User: Which surface of this thioesterase domain-containing protein from Tremellomycetes does the nanobody cover?

Target: MACLRFLDKCWQTTLAKGGHDRNVLSSLRLLEARPGYLRGVFKIGGKHLNNHNTIHGGVILSLTDTITSLSLSTHGISAPTGVSVNISTEFVRPGGIDGSDLIIVGRVEQLGRTLAYTRCEFYTPPAPPAPPPVQTTTTTDTSASTPDGAGAGEVGLGLGKLVAYGSQTKFMGGAKPILRFSKDGEDEIPLEEQK

Starting nanobody: QVQLVESGGGLVQAGGSLRLSCAASGRISNALVLGWFRQAPGKERDIVAAILIIVGMEYYADSVKGRFTISRDNAKNTVYLQMNSLKPEDTAVYYCNANFLNRRRGGLYESWGQGTQVTVSS

In silico complex, binder last:
Amino acid sequence: MACLRFLDKCWQTTLAKGGHDRNVLSSLRLLEARPGYLRGVFKIGGKHLNNHNTIHGGVILSLTDTITSLSLSTHGISAPTGVSVNISTEFVRPGGIDGSDLIIVGRVEQLGRTLAYTRCEFYTPPAPPAPPPVQTTTTTDTSASTPDGAGAGEVGLGLGKLVAYGSQTKFMGGAKPILRFSKDGEDEIPLEEQK
Amino acid sequence: QVQLVESGGGLVQAGGSLRLSCAASGRISNALVLGWFRQAPGKERDIVAAILIIVGMEYYADSVKGRFTISRDNAKNTVYLQMNSLKPEDTAVYYCNANFLNRRRGGLYESWGQGTQVTVSS
């Protein structure tokens, strides 16, 4: 979990600065990270709603910026991760209401010396596992339910419906990794190629 | 693909000036970022300066701020690096770089020049 711990540090540092991310996006939690990949969850609250009482498109655009920027830190680059050159978001379905969660997956598509190109996708949470059948006798087994989060596997990802997708191009400004991570993100790898 | 060719390098005494040029075979006004990098022997290629075209900003590495100026001439499809108050540590091969949006699929492509040597003697 070295990659996730590093991203959590980057995110907490960003929140501590008290700007837009703190004021609007503080309910974002990071769930999984490995080189080039980030998954998080965002809790929708009342301050995030548009005039139709669903998540404001501007909040989703802000999350596009923040998640794709944090995705660059999966390669060991400290925040801030450069300057936004382009941010784009396409809305596909309503994003949710007060109290709903929104799952966000970020990916680094290209990481060059000058520019980085990143993408993200927004999903509703997966449906909860069905509860076990309830028996009408005194012999019940309600403990057999599958825990939440079981659908996060690579094949199915454990995701609901696509809500939105986006991309960001960032100018990296000479930013360099200070850490590297194993392919699964579990371990820190020494920087052996310093020149 | 846009081709980039650098020129204007050479030998100069410390405190002197040089102007690098980068001629492009296509429209540089279509780039997202135009930049100059340098590579000293045994070191990695590092960014020196860039123009962020859409954003309208210039970027300079701390080591060159106040001494180097990046500019462009869209009519000539040329990017320039004016280097003043040169120091021996500015000795390197200087590379021009341009980055473009791939309009068909998204993503980026970039072009590099082949480099021009700058040597600053003390």
């Amino acid at each position: 979990m070295a990659c996730l711990r590093f991203l959590d540090k980057c995110w907490q540092t960003t929140l501590a600065k008290g700007g837009h991310d703190r004021n609007v996006l503080s309910s974002l939690r990071l769930l999984e990270a490995r080189p080039g990949y980030l998954r998080g969850v965002f809790k929708i609250g009342g301050k995030h709603l548009n005039n139709h009482n669903t998540i404001h498109g501007g909040v989703i655009l802000s999350l596009t910026d923040t998640i794709t920027s944090l995705s660059l830190s999966t390669h060991g680059i400290s925040a801030p991760t450069g300057v936004s050159v382009n941010i784009s978001t396409e809305f596909v379905r309503p994003g949710g209401i007060d109290g709903s969660d929104l799952i966000i997956v970020g990916r680094v598509e290209q990481l060059g010396r000058t520019l980085a190109y990143t993408r993200c996708e927004f999903y509703t949470p997966p449906a909860p596992p069905a509860p076990p059948p309830v028996q009408t006798t005194t012999t019940t087994d309600t403990s057999a339910s599958t825990p939440d989060g079981a659908g996060a596997g690579e094949v199915g990802l454990g995701l609901g419906k696509l809500v939105a997708y986006g991309s960001q191009t960032k100018f990296m400004g000479g930013a360099k990794p200070i850490l590297r991570f194993s392919k699964d993100g579990e371990d820190e790898i020494p920087l052996e190629e310093q020149k | 693909q846009v081709q980039l060719v650098e020129s204007g390098g050479g030998l100069v005494q410390a405190g002197g000036s040089l102007r690098l040029s980068c001629a492009a075979s296509g429209r540089i006004s279509n780039a997202l970022v135009l930049g100059w990098f340098r590579q000293a022997p045994g070191k990695e290629r590092d960014i020196v300066a860039a123009i962020l075209i859409i954003v309208g900003m210039e970027y300079y590495a701390d080591s060159v701020k106040g001494r180097f100026t990046i500019s462009r001439d869209n009519a000539k499809n040329t990017v320039y690096l004016q280097m003043n108050s040169l120091k021996p540590e500015d000795t390197a091969v200087y590379y021009c770089n341009a980055n473009f949006l791939n309009r068909r699929r998204g993503g980026l492509y970039e072009s590099w020049g082949q480099g021009t040597q700058v040597t600053v003697s003390s």

Advisor: It covers a largely hydrophobic patch on the target's strands, including Val83, Leu115, Tyr117 and Phe171, along with loop residues such as Thr114 and Lys176. Numbering runs sequentially along each chain, without an antibody scheme. All structures and outcomes here are computed predictions, untested by experiment.

User: The starting nanobody is our incumbent, the design to beat. What happens when the first step swaps in L52G and N99V?

Advisor: Binder Leu52, in CDR2, rests against target Val83 and Phe171, while Asn99, in CDR3, meets target Leu115. The variant ranks lower, and the model cannot place it reliably. Losing leucine's hydrophobic bulk may be responsible, but the two swaps are not separated.

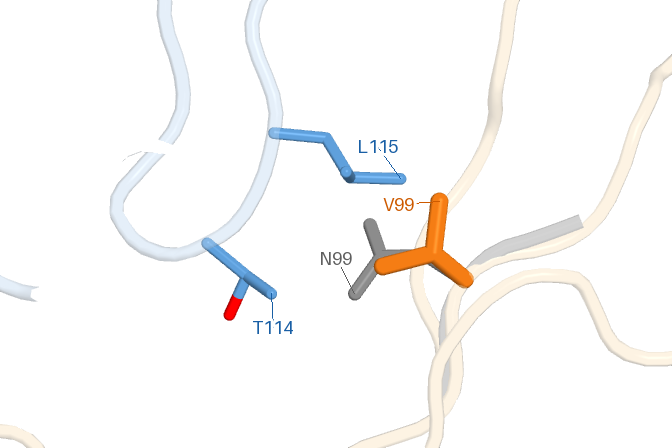
N99V, laid onto the earlier design's pose, with the old side chain gray, the new one orange, and target Thr114 and Leu115 blue. Dashes in these pictures mark polar contacts in a single prediction; the text goes by what most predictions agree on, which may be fewer bonds.

User: What about L52I alone?

Advisor: Replacing the leucine that spans target Val83 and Phe171 with its isomer is predicted to be tolerated, without gain, so the incumbent stays. Isoleucine keeps only Phe171, and binder Leu32 loses target Val85. Covering the aromatic ring may be enough here.

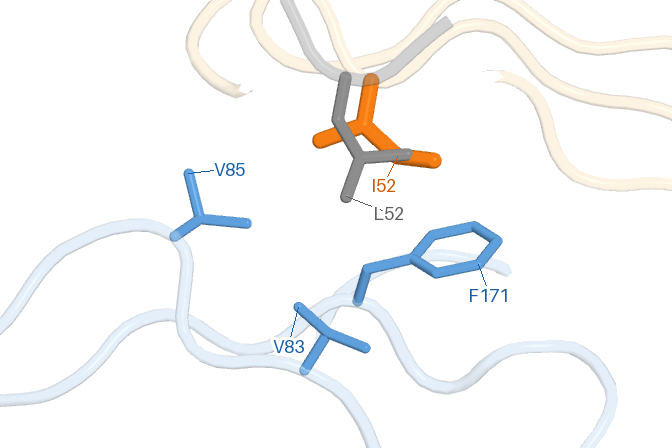
L52I beside target Val83, Val85 and Phe171.

User: How does Y59E fare?

Advisor: Binder Tyr59, in CDR2, lies against target Phe171 and Gly173 and hydrogen-bonds to the latter's backbone. With glutamate, the design is less likely to bind, by the model. No dependable pose emerges; a charged carboxylate is probably a poor substitute for a ring against phenylalanine.

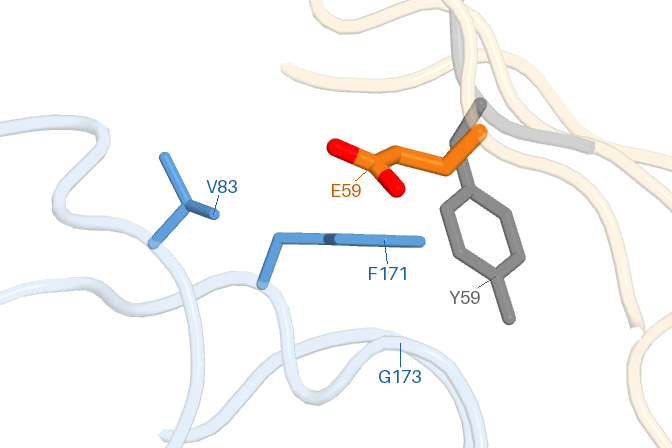
Y59E with target Val83, Phe171 and Gly173.

User: And N99A?

Advisor: The asparagine leans on target Leu115. Alanine ranks about level, and the incumbent is retained. Its methyl group still reaches Leu115, suggesting that this contact does not need an amide.

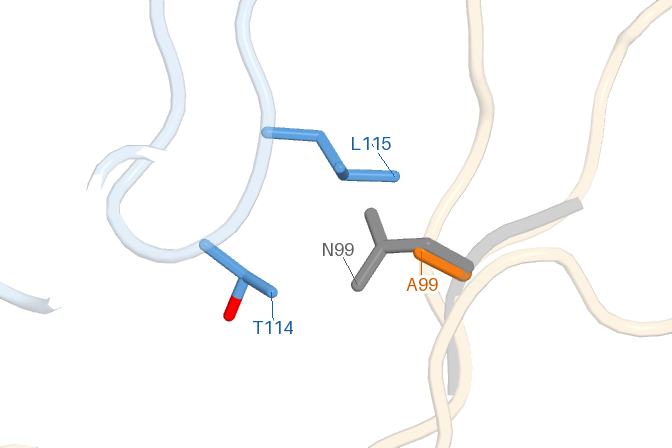
N99A near target Thr114 and Leu115.

User: What does Y59T do?

Advisor: It replaces the tyrosine covering target Phe171 and Gly173, and is predicted to be damaging. The complex cannot be modelled with confidence. Since threonine is neutral, loss of the broad ring explains both this result and glutamate's better than charge does.

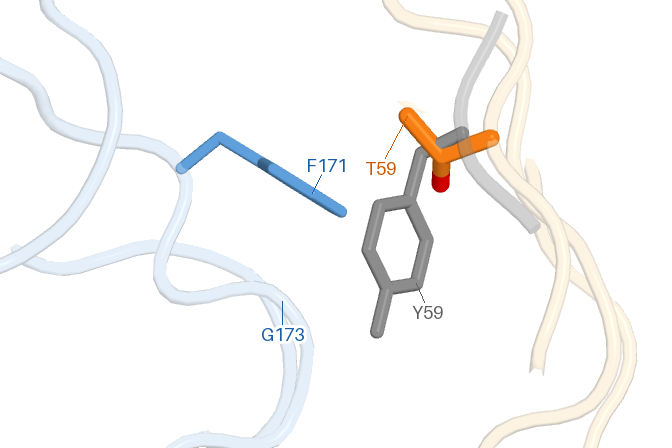
Y59T with target Phe171 and Gly173.

User: What about L101F, in CDR3?

Advisor: Binder Leu101 has no consistent partner on the target. The swap ranks higher and gives a new incumbent. Phenylalanine reaches target Tyr117, plausibly adding favorable packing between rings. Binder Asn99 also gains a hydrogen bond to target Thr114, and binder Leu108 packs against target Gln110 instead of Thr169, while binder Leu32 leaves target Val85.

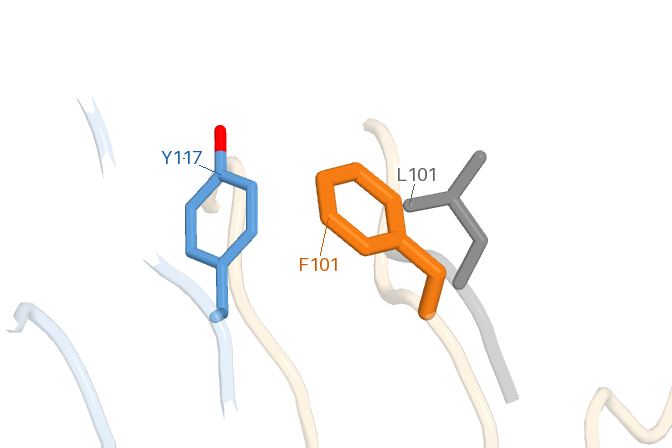
L101F beside target Tyr117.

User: Suppose a step combines V33R, Y59W and L108F.

Advisor: Binder Val33, in CDR1, touches target Thr114, Leu115 and Phe171, and Tyr59 covers target Phe171 and Gly173. Leu108, in CDR3, meets target Gln110, Leu115, Ala116 and Tyr117. The combination ranks lower and is dropped. Both new aromatic residues retain their packing partners, but Arg33 loses Leu115 and hydrogen-bonds to Thr114, while binder Asn97 and Asn99 lose their bonds to that threonine. Arginine may disturb this cluster, though no swap is isolated.

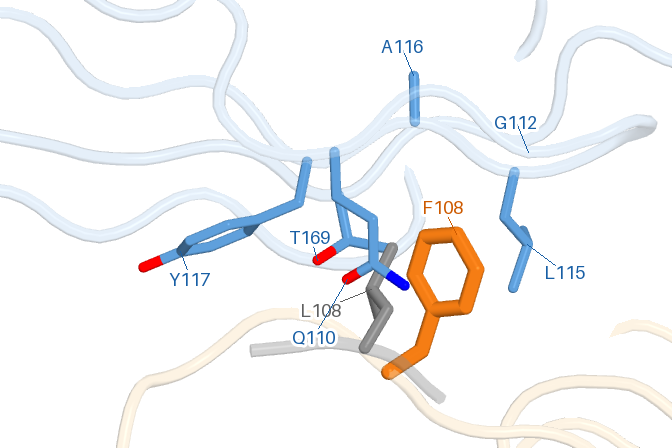
L108F among target Gln110, Gly112, Leu115, Ala116, Tyr117 and Thr169.

User: And Y59W by itself?

Advisor: Tyrosine offers packing on target Phe171 and Gly173, plus a hydrogen bond. Tryptophan is predicted to be advantageous and joins the incumbent. It keeps both packing partners without the bond, so aromatic surface seems to matter more than the hydroxyl. The previous setback therefore probably involves V33R, L108F or both.

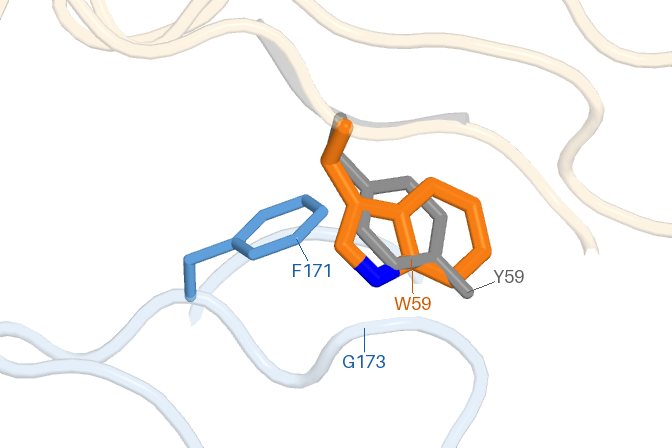
Y59W against target Phe171 and Gly173.

User: What happens with L108V?

Advisor: Binder Leu108 sits among target Gln110, Leu115, Ala116 and Tyr117, its backbone hydrogen-bonded to Gln110. Valine makes the design less likely to bind, by the model. The backbone bond survives, but packing shrinks to Leu115, and binder Phe101 loses target Tyr117. Valine appears too short to fill this space.

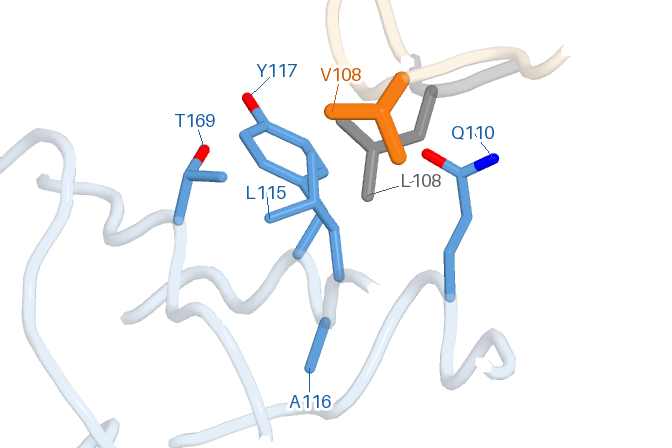
L108V with target Gln110, Leu115, Ala116, Tyr117 and Thr169.

User: How about M57V with F101I?

Advisor: Binder Met57, in CDR2, contacts target Val83, and Phe101 contacts target Tyr117. This pair ranks far lower, with no trustworthy placement on the target. Shorter, branched side chains might weaken both patches, but this step cannot apportion the loss.

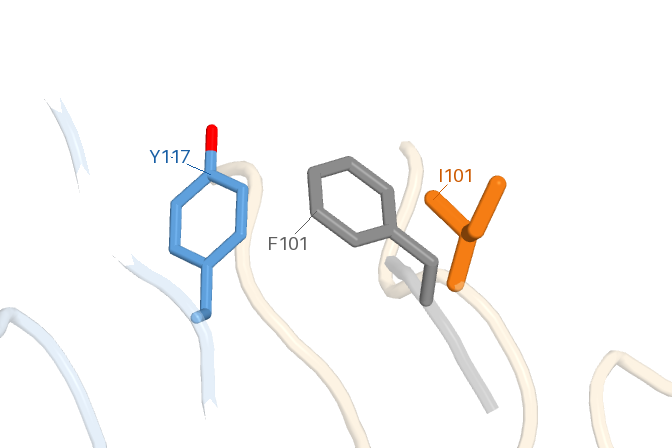
F101I near target Tyr117.

User: What of N99A, G107R and E110D together?

Advisor: All are in CDR3. Asn99 hydrogen-bonds to target Thr114 and packs against it and Leu115; Gly107 grazes target Gln110; binder Glu110 has no stable contact. The trio is more likely to bind, by the model, and is carried forward. Ala99 keeps the packing without the bond, Arg107 still only brushes Gln110, and Asp110 finds no lasting partner. These contacts do not explain the gain.

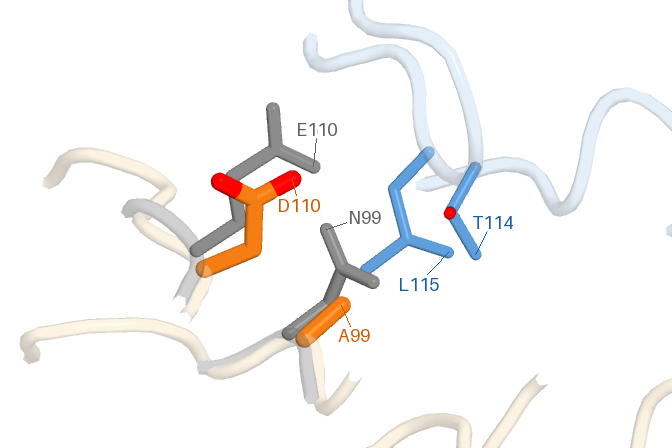
N99A and E110D, with target Thr114 and Leu115.

User: And A50H, R107S and L108E?

Advisor: Binder Ala50, in CDR2, abuts target Phe171, Arg107 skims target Gln110, and Leu108 fills the space by target Leu115 and Tyr117. The step is predicted to be severely damaging, and yields no credible pose. Histidine could crowd Phe171, and glutamate could bury a charge in a hydrophobic site, though neither is examined alone.

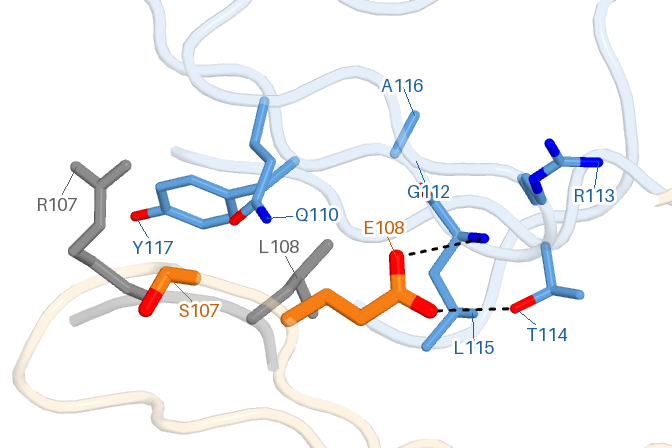
L108E and R107S with target Gln110 and the stretch from Gly112 to Tyr117.

User: What follows from I53L, W59Y and F100W?

Advisor: Binder Ile53 and Phe100 make no regular target contact, while Trp59 covers target Phe171 and Gly173. The ranking is essentially unchanged, so the incumbent stands. Tyrosine keeps those partners, the other two remain unengaged, and binder Asn97 loses its bond to target Thr114. Either ring seems workable at position 59, although the accompanying changes may mask tryptophan's earlier edge.

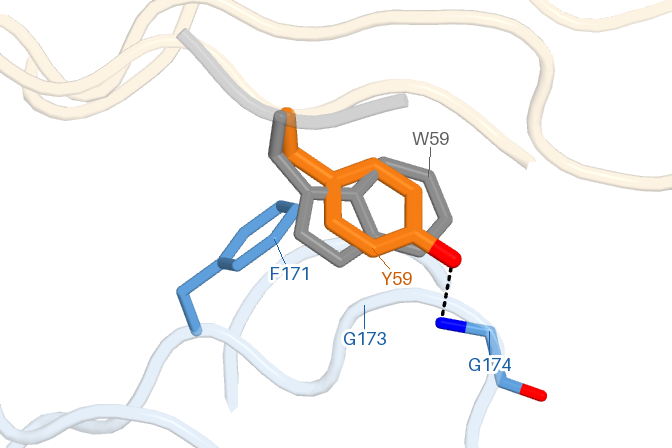
W59Y beside target Phe171, Gly173 and Gly174.

User: How does V33W turn out?

Advisor: Binder Val33 sits between target Thr114, Leu115 and Phe171. With tryptophan, the nanobody is far less likely to bind, by the model, and its placement becomes uncertain. Together with the variant carrying arginine here, this suggests a site with little spare room.

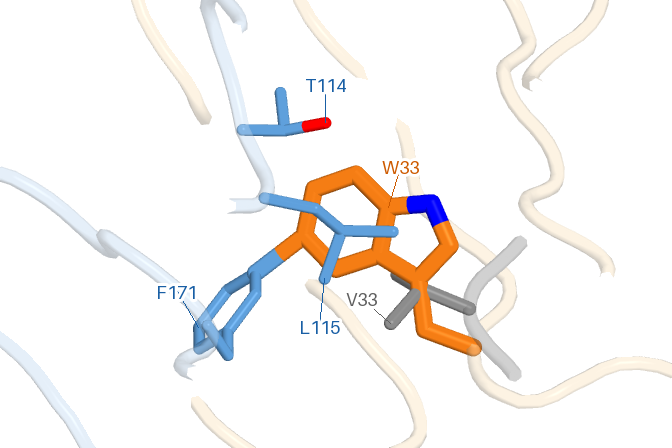
V33W among target Thr114, Leu115 and Phe171.

User: What about F101I alone?

Advisor: The phenylalanine rests on target Tyr117. Isoleucine is predicted to be tolerated, but is not adopted. It still reaches Tyr117, and binder Leu32 regains target Val85, so an aliphatic contact can apparently serve in this setting. That casts suspicion on M57V in the earlier pair, though the incumbent has changed since.

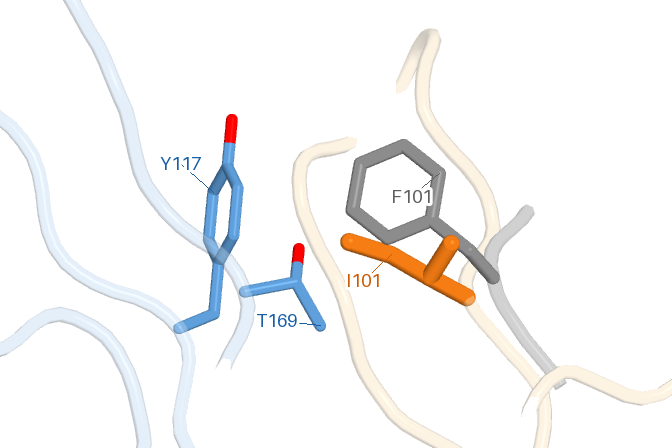
F101I with target Tyr117 and Thr169.

User: And V55L with G106R?

Advisor: Binder Val55, in CDR2, has no persistent contact, and Gly106, in CDR3, just brushes target Tyr117. The pair ranks higher and becomes the incumbent. Leu55 lightly touches target Val83 and Ser84, and binder Leu32 picks up target Val85. Arg106 lies near target Arg119, where like charges should repel. Extra hydrophobic contact might outweigh that, but the contacts give no clear explanation.

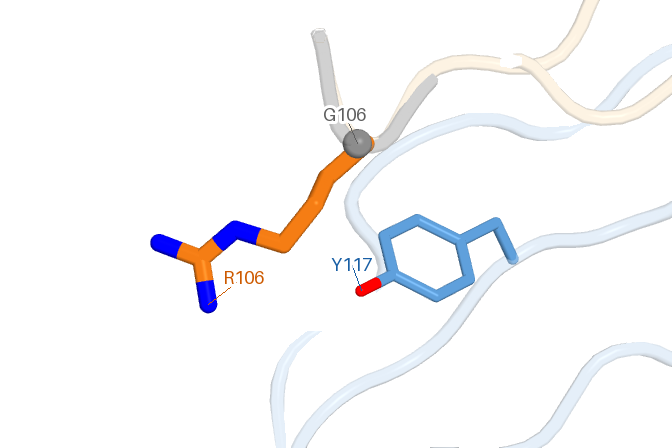
G106R near target Tyr117.

User: What happens with L32W, N97Y and R106Y?

Advisor: Binder Leu32, in CDR1, contacts target Val85 and Leu115; Asn97, in CDR3, bonds to target Thr114; Arg106 neighbors target Arg119. Together the swaps are predicted to be damaging. Yet Trp32 adds target Asn86 and Thr169, Tyr97 keeps the bond and packs against target Arg113 and Thr114, and Tyr106 meets target Tyr117. Meanwhile, binder Val33 loses target Thr114 and binder Leu52 loses target Val83, so the added bulk may displace existing packing.

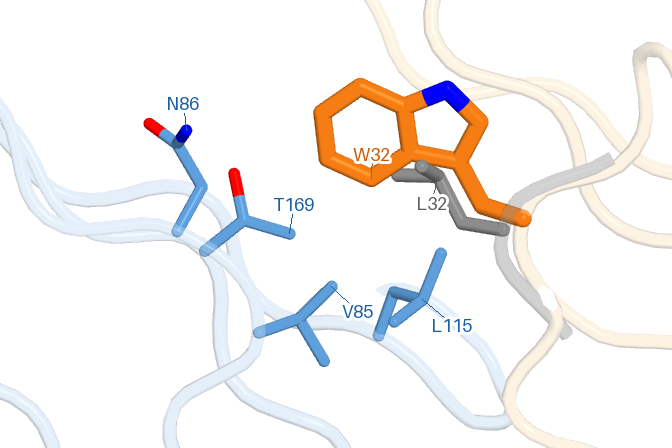
L32W with target Val85, Asn86, Leu115 and Thr169.

User: How does F101I fare on the present incumbent?

Advisor: Binder Phe101 again starts against target Tyr117. This time the swap ranks lower, and phenylalanine stays. Isoleucine holds no steady contact, and binder Arg107 loses target Gln110. Its ability to replace the ring apparently depends on the surrounding sequence, which now includes Leu55 and Arg106.

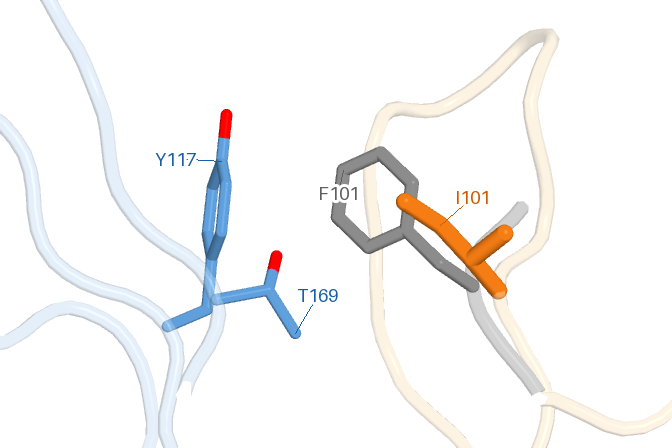
F101I beside target Tyr117 and Thr169.

User: Which design is best overall?

Advisor: The incumbent carrying V55L, Y59W, N99A, L101F, G106R, G107R and E110D. It ranks far higher than the start, and its interface is predicted with confidence.

Final nanobody: QVQLVESGGGLVQAGGSLRLSCAASGRISNALVLGWFRQAPGKERDIVAAILIILGMEWYADSVKGRFTISRDNAKNTVYLQMNSLKPEDTAVYYCNAAFFNRRRRRLYDSWGQGTQVTVSS

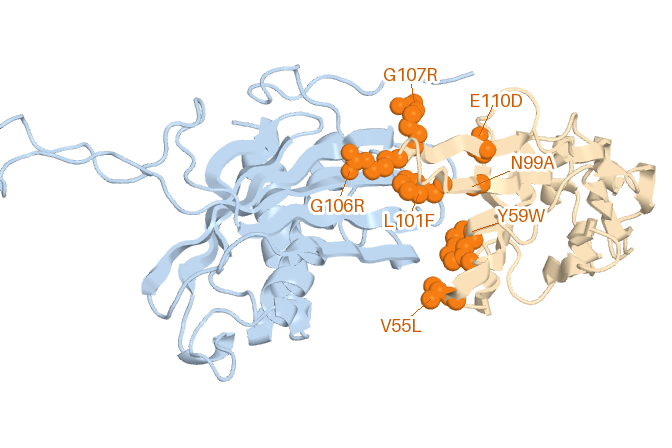
The whole final complex, with the target pale blue, the binder pale orange, and side chains that differ from the start as orange spheres.

User: So what does this target want from a binder?

Advisor: The predictions favor closely fitted hydrophobic cover over target Phe171, Leu115 and Tyr117. Around Phe171, that means an aromatic residue at binder position 59, preferably tryptophan, leucine or isoleucine at 52, and compact Val33 and Ala50, alongside framework Ile47. Over Leu115 and Tyr117, they favor leucine at binder position 108 and phenylalanine at 101, while alanine suffices at 99. Only Y59W and L101F earn individual credit; the other gains come in groups.

The favored design also keeps binder Met57 on target Val83, a hydrogen bond from binder Asn97 to target Thr114, and salt bridges from framework Glu44 and Asp46 to target Lys176, though none is probed alone.

The predictions argue against bulk at binder position 33, losing the ring at 59, shortening 108 and, less certainly, putting charges into the hydrophobic patch. Larger side chains seem useful where they extend the packing without crowding what already fits.